# Editing a nanobody against the ParE protein of Weeksellaceae

The site on plasmid stabilization system protein ParE, from Weeksellaceae, posed a problem of mixed chemistry. Its helices and a strand set acidic, basic and hydrophobic side chains close together, so a binder had to cover nonpolar surface without burying unpaired charges.

Target sequence: MIYKLKLRKRAVNQMQKSYDFYESKSIALGEKFISTVEKYFERISNNPKHFQIKREEIREAYIKVFPFVIVYQIIKDTIIIYSIFHTSRNPSKKK

Starting nanobody: QVQLQESGGGLVQAGGSLRLSCTTSGRTSSTRMRSWFRQAPGEEREFVGAINWKLGNTYYADSVKGRFTISRDNAKNTFYLQMNSLKTEDTAVYYCAAARGYTPEDLEKVDYWGQGTQVTVSS

Structure prediction before any mutation:
Amino acid sequence: MIYKLKLRKRAVNQMQKSYDFYESKSIALGEKFISTVEKYFERISNNPKHFQIKREEIREAYIKVFPFVIVYQIIKDTIIIYSIFHTSRNPSKKK
Amino acid sequence: QVQLQESGGGLVQAGGSLRLSCTTSGRTSSTRMRSWFRQAPGEEREFVGAINWKLGNTYYADSVKGRFTISRDNAKNTFYLQMNSLKTEDTAVYYCAAARGYTPEDLEKVDYWGQGTQVTVSS
């Protein structure tokens, strides 16, 4: 099944903030971060139930190379990305 | 470098429709956001809408939501602005843009601009 991918505004803003941070540290490091996140989006789309459930129907995918977690939900044929945040952050920021 | 070229501008009556195209070329691999901005005489350039090229999700300014639609054709390296229910206040030069970041509305984050195409909506 091919899932549609939808990013909430919070997730988009979090991706931009993290891109700016990493790119300020080294040329192309922001690009590496985004490419890594997009690879996880592909893995989620191919096997949406692979990653651990933290609450009913909310799932978390932990990124290995960067200390970030992708918080998402599967609704019908759509994967909704709620947030992408640093793993040391307060869980209440998930939504 | 990334090159952007708009086409499809022109004169249209209020209530009418018009479709703009923006063809991209060059080293596009790091520019994920494709955007439309517009500028009326004497005004600042303002955000109209954007699409994340890879993911396909779209964003719109409140003033055009429900009337304008952005789409893409990956094979042609082209994205489009379908403008419906046009109003005289939509009259402006429309610019396509490309950016490396993910913030679609931020003029300061635009890396590349097209030359612009005039859209004139008459009453």
């Amino acid at each position: 099944m091919i899932y549609k991918l939808k990013l909430r505004k919070r997730a988009v803003n979090q991706m931009q903030k993290s891109y700016d941070f990493y790119e300020s540290k080294s040329i192309a490091l922001g690009e590496k971060f985004i490419s890594t996140v997009e690879k996880y989006f592909e893995r989620i789309s191919n096997n949406p139930k692979h990653f651990q459930i933290k609450r009913e129907e909310i799932r978390e995918a932990y990124i290995k190379v960067f200390p970030f977690v992708i918080v998402y939900q599967i609704i019908k044929d759509t994967i909704i990305i709620y947030s992408i945040f640093h793993t040391s952050r307060n869980p209440s920021k998930k939504k | 470098q990334v090159q952007l070229q708009e086409s499809g501008g022109g004169l249209v009556q209020a209530g009418g429709s018009l479709r703009l195209s923006c063809t991209t070329s060059g080293r596009t691999s790091s520019t994920r956001m494709r955007s439309w901005f517009r500028q009326a005489p004497g005004e600042e350039r303002e955000f109209v809408g954007a699409i994340n090229w890879k993911l396909g999700n779209t964003y719109y300014a409140d003033s055009v939501k429900g009337r304008f639609t952005i789409s893409r054709d990956n094979a042609k390296n082209t994205f489009y602005l379908q403008m419906n229910s046009l109003k005289t206040e939509d009259t402006a030069v429309y610019y396509c843009a490309a950016a490396r970041g993910y913030t679609p509305e931020d003029l300061e984050k635009v890396d590349y601009w097209g030359q612009g195409t005039q859209v004139t909506v008459s009453s």

Every structure and every effect on binding reported here came from computation, not experiment. Residues were numbered sequentially along each chain, without an antibody numbering scheme. The starting design had no reliably modelled position on ParE. Each round edited the best design so far, called the incumbent, and was compared with it.

## 1. T103L

Thr103, in the binder's CDR3 loop, had no assignable contacts at the start. Once T103L was introduced, the nanobody became a tighter predicted binder, and the edit was kept. Leu103 lay against target Gln16 and formed a backbone hydrogen bond with it. The larger nonpolar side chain may have helped seat the loop on the helix.

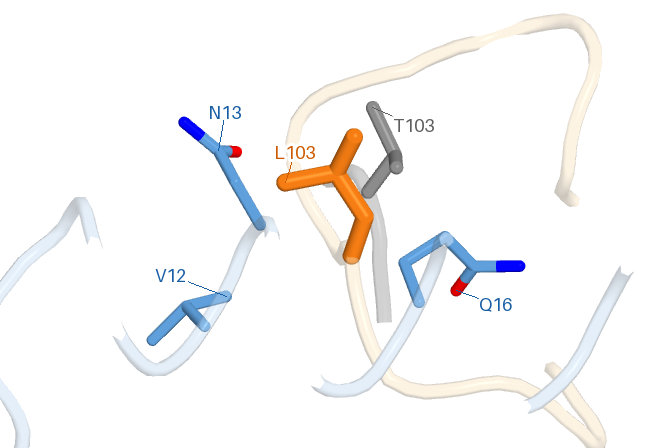
T103L is shown with the old side chain in gray, the new one in orange, and target Val12, Asn13 and Gln16 in blue. These views use one predicted model apiece and draw its polar contacts as dashes; the discussion ignores those that don't recur across predictions.

## 2. R100M

Arg100 in CDR3 only grazed target Tyr19 and Glu31. In the R100M variant, the predicted interaction was weakened, and the incumbent stood. No dependable binding geometry remained. Methionine is long but uncharged, so the loss suggested that attraction to Glu31 mattered even without close contact.

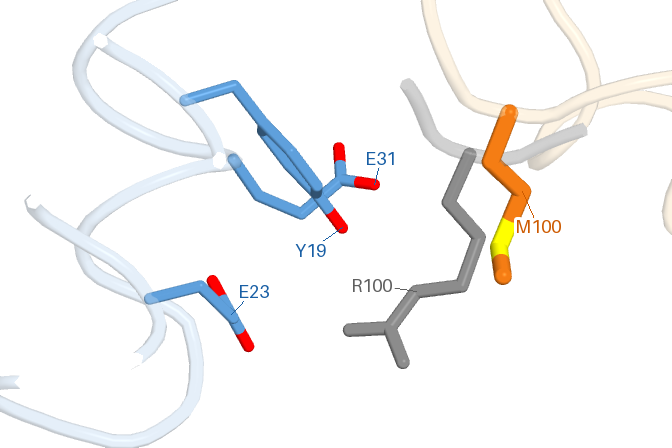
R100M is shown with target Tyr19, Glu23 and Glu31.

## 3. G101L

Gly101 in CDR3 made glancing contact with target Gln16 and Tyr19. The computation placed G101L below the incumbent, and the edit was dropped. The variant could not be positioned with confidence. Leucine may have crowded the interface or restricted a backbone conformation open to glycine.

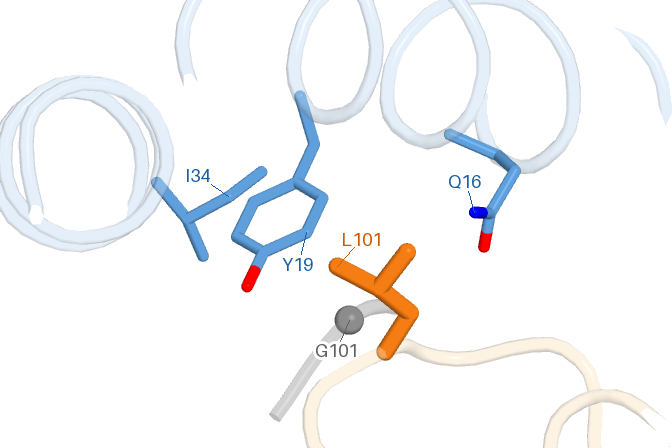
G101L is shown with target Gln16, Tyr19 and Ile34.

## 4. R32K

Arg32 in CDR1 formed salt bridges with target Glu31 and Glu38, rested against Ile34 and Glu38, and hydrogen-bonded to Ser35. R32K was predicted to leave the nanobody binding far less tightly and was rejected. The complex lost its defined arrangement. Because lysine kept the charge, the likely cause was removal of arginine's broad guanidinium group, which can engage several partners at once.

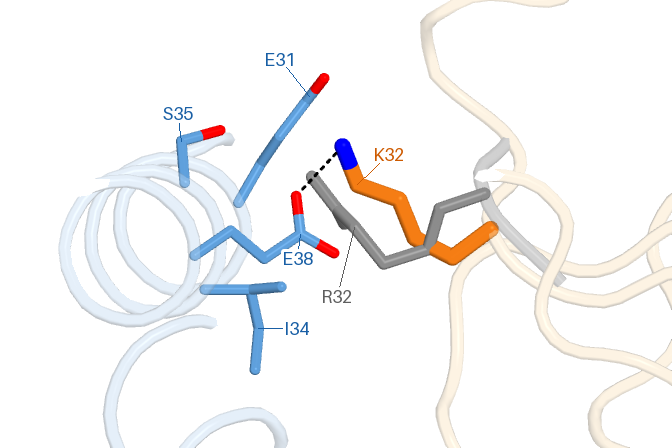
R32K is shown with target Glu31, Ile34, Ser35 and Glu38.

## 5. E105D

Glu105 in CDR3 formed a salt bridge with target Lys9. The prediction classified E105D as affinity-enhancing, and it joined T103L in the incumbent. Asp105 made the same salt bridge, so the contacts did not explain the gain. The shorter side chain possibly gave up less freedom on pairing.

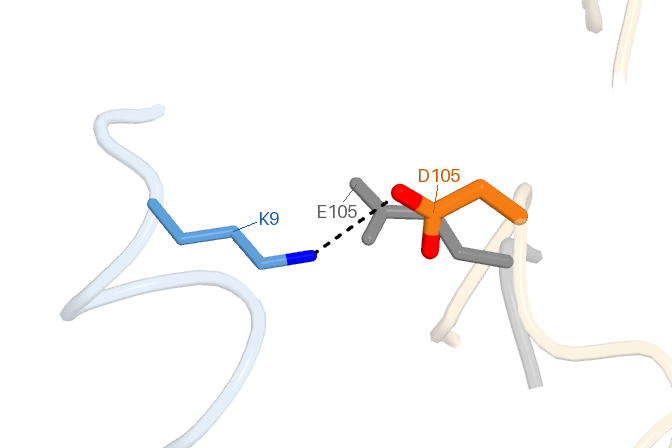
E105D is shown with target Lys9.

## 6. K54E and R100G

Lys54 in CDR2 lightly contacted target Glu38 and Glu42, as binder Arg100 did target Tyr19 and Glu31. Following K54E and R100G, predicted binding was greatly reduced, and neither was retained. No reliable complex emerged. Both edits removed positive charge near target glutamates, a plausible cause, but their effects could not be separated.

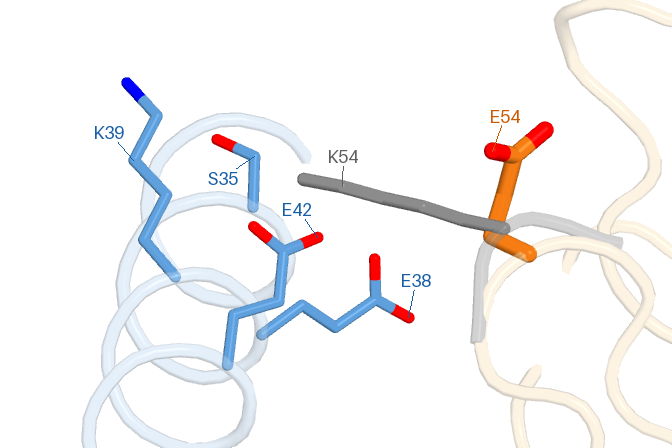
K54E is shown with target Ser35, Glu38, Lys39 and Glu42.

## 7. S30R and L103D

Ser30 in CDR1 had no consistent target partner, whereas binder Leu103 held target Gln16 through packing and a backbone hydrogen bond. Once S30R and L103D were introduced, the nanobody became a much weaker predicted binder, and both were discarded. Its placement became uncertain. Exchanging leucine for a small carboxylate may have undone the packing, although the added arginine could also have contributed.

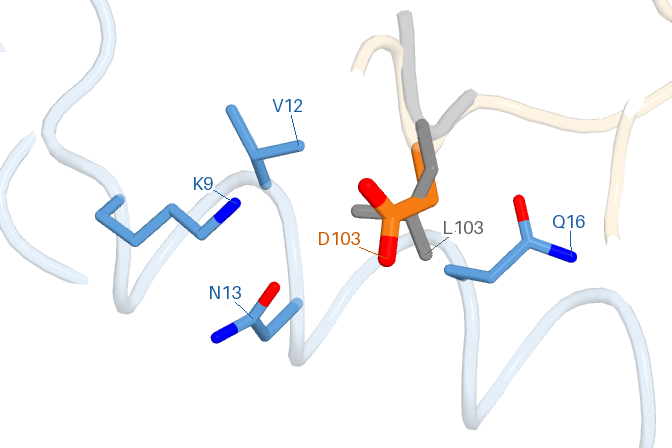
L103D is shown with target Lys9, Val12, Asn13 and Gln16.

## 8. L55N and L103Y

Leu55 in CDR2 nestled against target Leu5, Glu38, Phe41 and Glu42, and binder Leu103 against target Gln16. In the variant with L55N and L103Y, the modelled interaction was greatly weakened, so both leucines stayed. New contacts could not be reliably assigned. Asparagine may have been too polar for its patch, or tyrosine too bulky for its position; the round did not distinguish these.

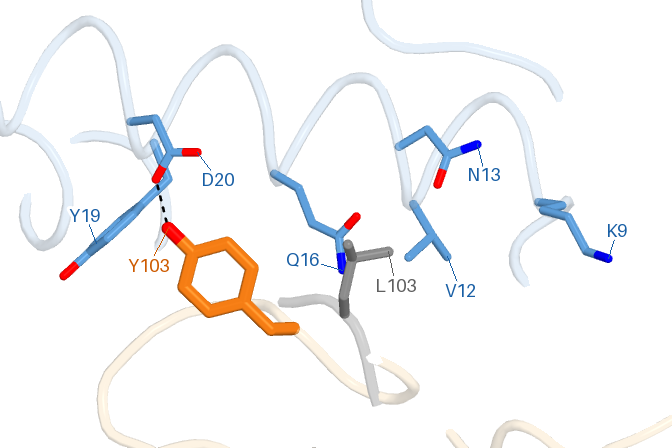
L103Y is shown with target Lys9, Val12, Asn13, Gln16, Tyr19 and Asp20.

## 9. P104Y

Pro104 in CDR3 just reached target Val12. Computed against the target, P104Y ranked above the incumbent and was carried forward. Tyr104 packed against both Val12 and Lys9 of ParE. Its ring probably covered nonpolar surface, including the lysine's hydrocarbon stem, that proline had left exposed.

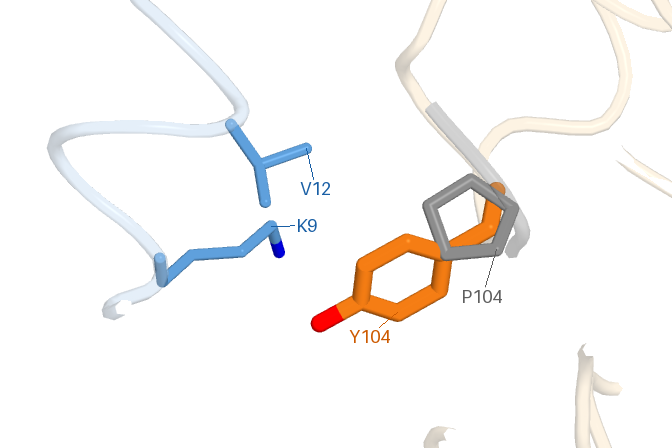
P104Y is shown with target Lys9 and Val12.

## 10. M33Q

Met33 in CDR1 made no persistent contact with ParE. By prediction, M33Q left the nanobody binding about as tightly, and it was not adopted. Gln33 also found no stable partner, which probably accounted for the neutral result. Packing of binder Arg32 on target Glu38 and of binder Tyr59 on target Val12 disappeared without evident cost.

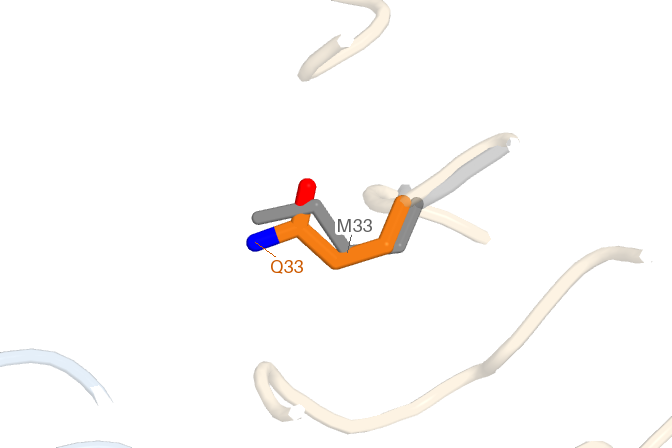
M33Q is shown with no target residue near enough to draw.

## 11. G101L and L103D

Binder Gly101 now skimmed target Gln16, Tyr19 and Ile34, while binder Leu103 kept its hold on Gln16. The combination of G101L and L103D was classified computationally as strongly affinity-reducing and was rejected.

Leu101 lay against target Gln16 and Tyr19, Asp103 formed a salt bridge with target Lys9, and binder Asn57 gained packing on target Leu5. However, position 103 released Gln16, binder Asn52 and Leu55 lost their contacts with target Glu38, and binder Tyr59 left target Val12. The new contacts apparently did not repay those losses, though neither edit could be blamed alone.

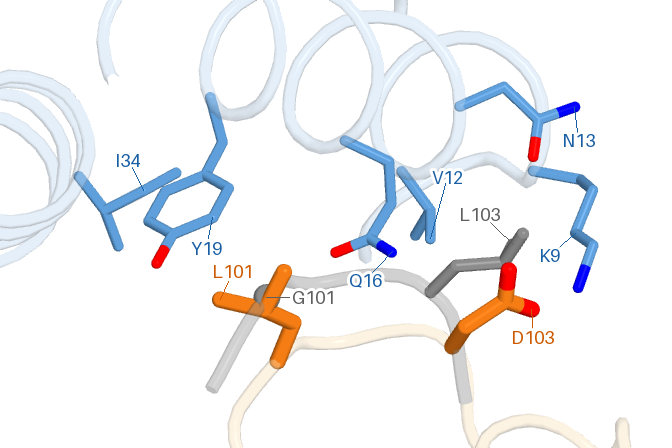
L103D and G101L are shown with target Lys9, Val12, Asn13, Gln16, Tyr19 and Ile34.

## 12. R100G and Y102F

Binder Arg100 brushed target Tyr19, Glu31 and Ile34. Tyr102 in CDR3 sat against target Leu7, Met15, Ile34 and Glu38, with a hydrogen bond to Glu38 and a backbone hydrogen bond to Gln16. Following R100G and Y102F, computed binding was sharply reduced, and the incumbent stood.

Gly100 had no lasting contact. Phe102 kept Met15, Ile34 and the backbone bond but lost Leu7 and Glu38. Binder Lys54 gained a salt bridge to Glu38, binder Asn52 lost its hydrogen bond there, and binder Lys109 disengaged from target Gln16 and Asp20. The tyrosine hydroxyl may have anchored the ring, but replacing Arg100 had already been unfavorable in round 2, so the hydroxyl's share remained unknown.

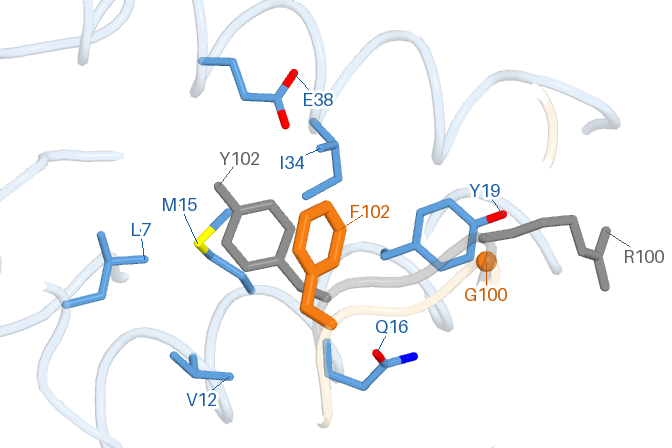
Y102F and R100G are shown with target Leu7, Val12, Met15, Gln16, Tyr19, Ile34 and Glu38.

## 13. G56D and N57D

In CDR2, Gly56 had no regular target contact, and Asn57 marginally touched target Leu5 and Leu7. Once G56D and N57D were introduced, the nanobody became a tighter predicted binder, and both entered the incumbent.

Asp57 formed a salt bridge with Lys6 on the target strand, while Asp56 remained unpartnered. Binder Lys54 gained packing on target Glu38, and binder Tyr102 on target Phe41. Binder Asn52 and Leu55 lost Glu38, and binder Tyr59 lost target Val12. The new charge pair offered the simplest explanation, but neither edit was tested alone.

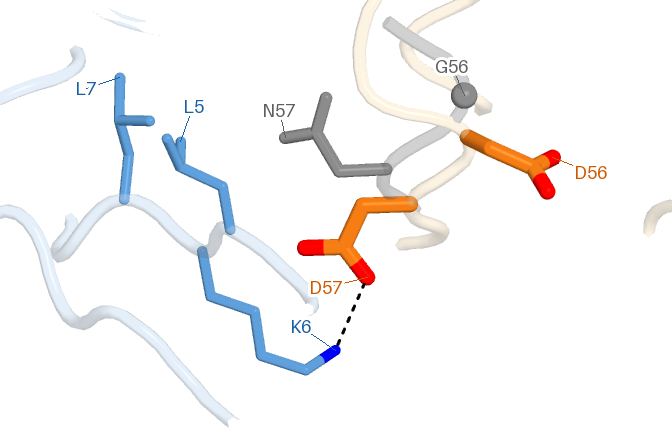
N57D and G56D are shown with target Leu5, Lys6 and Leu7.

## 14. R32K

In the updated incumbent, binder Arg32 still bridged target Glu31 and Glu38 and leaned on Ile34 and Glu38. In the R32K variant, the predicted interaction was greatly weakened, and arginine was retained. Lys32 kept only the salt bridge to Glu38. This supported the inference from round 4 that an ammonium group could not reproduce arginine's span or flat packing surface.

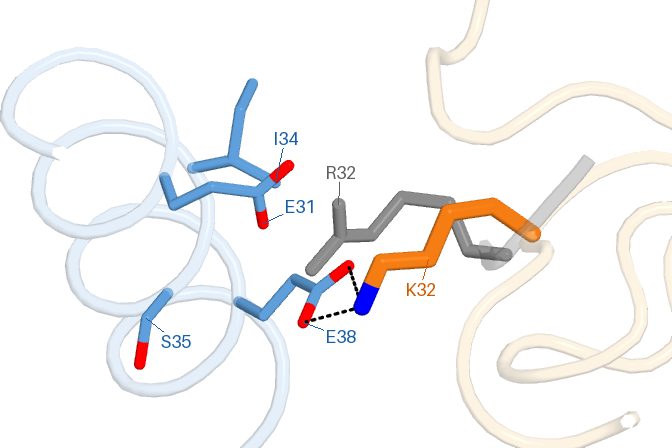
R32K is shown with target Glu31, Ile34, Ser35 and Glu38.

## 15. Y104E

Binder Tyr104 covered target Lys9 and Val12. The computation placed Y104E far below the incumbent, and it was discarded. Glu104 formed a salt bridge with Lys9, binder Asp57 gained one with target Lys4, and binder Arg100 hydrogen-bonded to target Tyr19. However, the ring's packing vanished, as did the backbone hydrogen bonds from binder Tyr102 and Leu103 to target Gln16. The added polar contacts apparently could not compensate for a less well seated CDR3.

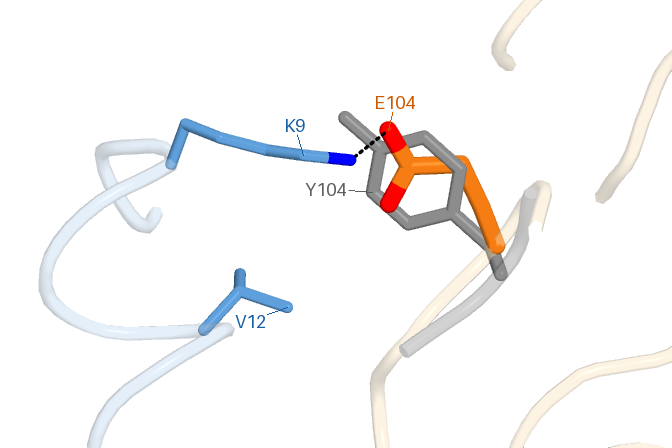
Y104E is shown with target Lys9 and Val12.

## 16. D105W

Binder Asp105 was paired with target Lys9. D105W was predicted to leave the nanobody binding far less tightly, so aspartate stayed. No trustworthy arrangement of the complex remained. Tryptophan removed the negative charge and added considerable bulk, either of which could have displaced the loop.

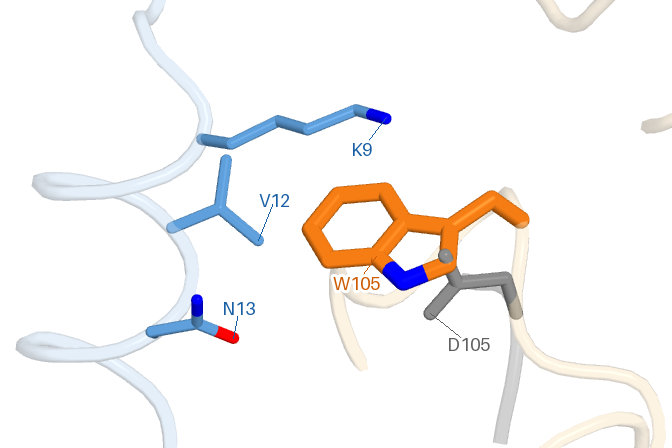
D105W is shown with target Lys9, Val12 and Asn13.

## The final design

The best design arose in round 13 and carried G56D, N57D, T103L, P104Y and E105D. Its predicted binding was far better than that of the starting nanobody, and its interface was modelled with confidence.

Final sequence: QVQLQESGGGLVQAGGSLRLSCTTSGRTSSTRMRSWFRQAPGEEREFVGAINWKLDDTYYADSVKGRFTISRDNAKNTFYLQMNSLKTEDTAVYYCAAARGYLYDDLEKVDYWGQGTQVTVSS

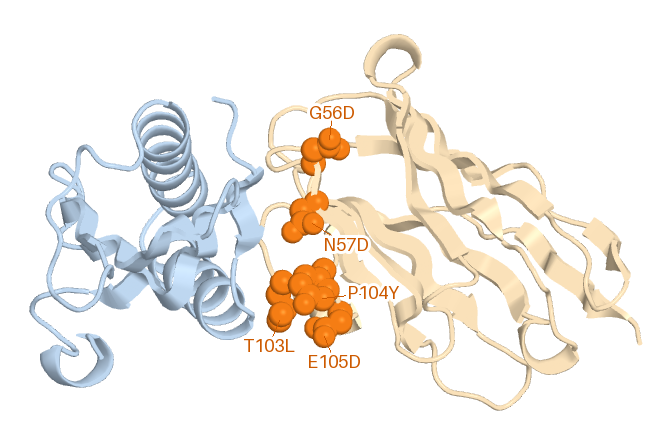
The final complex is shown with the target in pale blue, the binder in pale orange, and side chains that differ from the start as orange spheres.

## What this target wants from a binder

The predictions favored a CDR3 core of aromatic and aliphatic side chains. Binder Tyr102 contacted target Leu7, Met15, Ile34 and Phe41 and hydrogen-bonded to Glu38. Leucine suited position 103, against target Gln16, and tyrosine suited position 104, over target Lys9 and Val12. Backbone hydrogen bonds tied positions 102 and 103 to Gln16, and Leu55 in CDR2 added packing on target Leu5.

Around that core, the predictions favored complementary charges. Binder Arg32 paired with target Glu31 and Glu38, binder Lys54 with target Glu42, and binder Lys109 with target Asp20. Binder Asp57 and Asp105 met target Lys6 and Lys9, respectively. Shape mattered as well as charge, since arginine outperformed lysine at 32 and aspartate outperformed glutamate at 105.

Single edits argued against methionine at 100, leucine at 101, glutamate at 104 and tryptophan at 105, so even the lightly engaged Arg100 and Gly101 appeared worth preserving. Evidence against K54E, L55N, Y102F, L103D and L103Y came only from paired edits and was less specific. Overall, the predictions favored adding salt bridges around the packed core and disfavored trading its packing for them.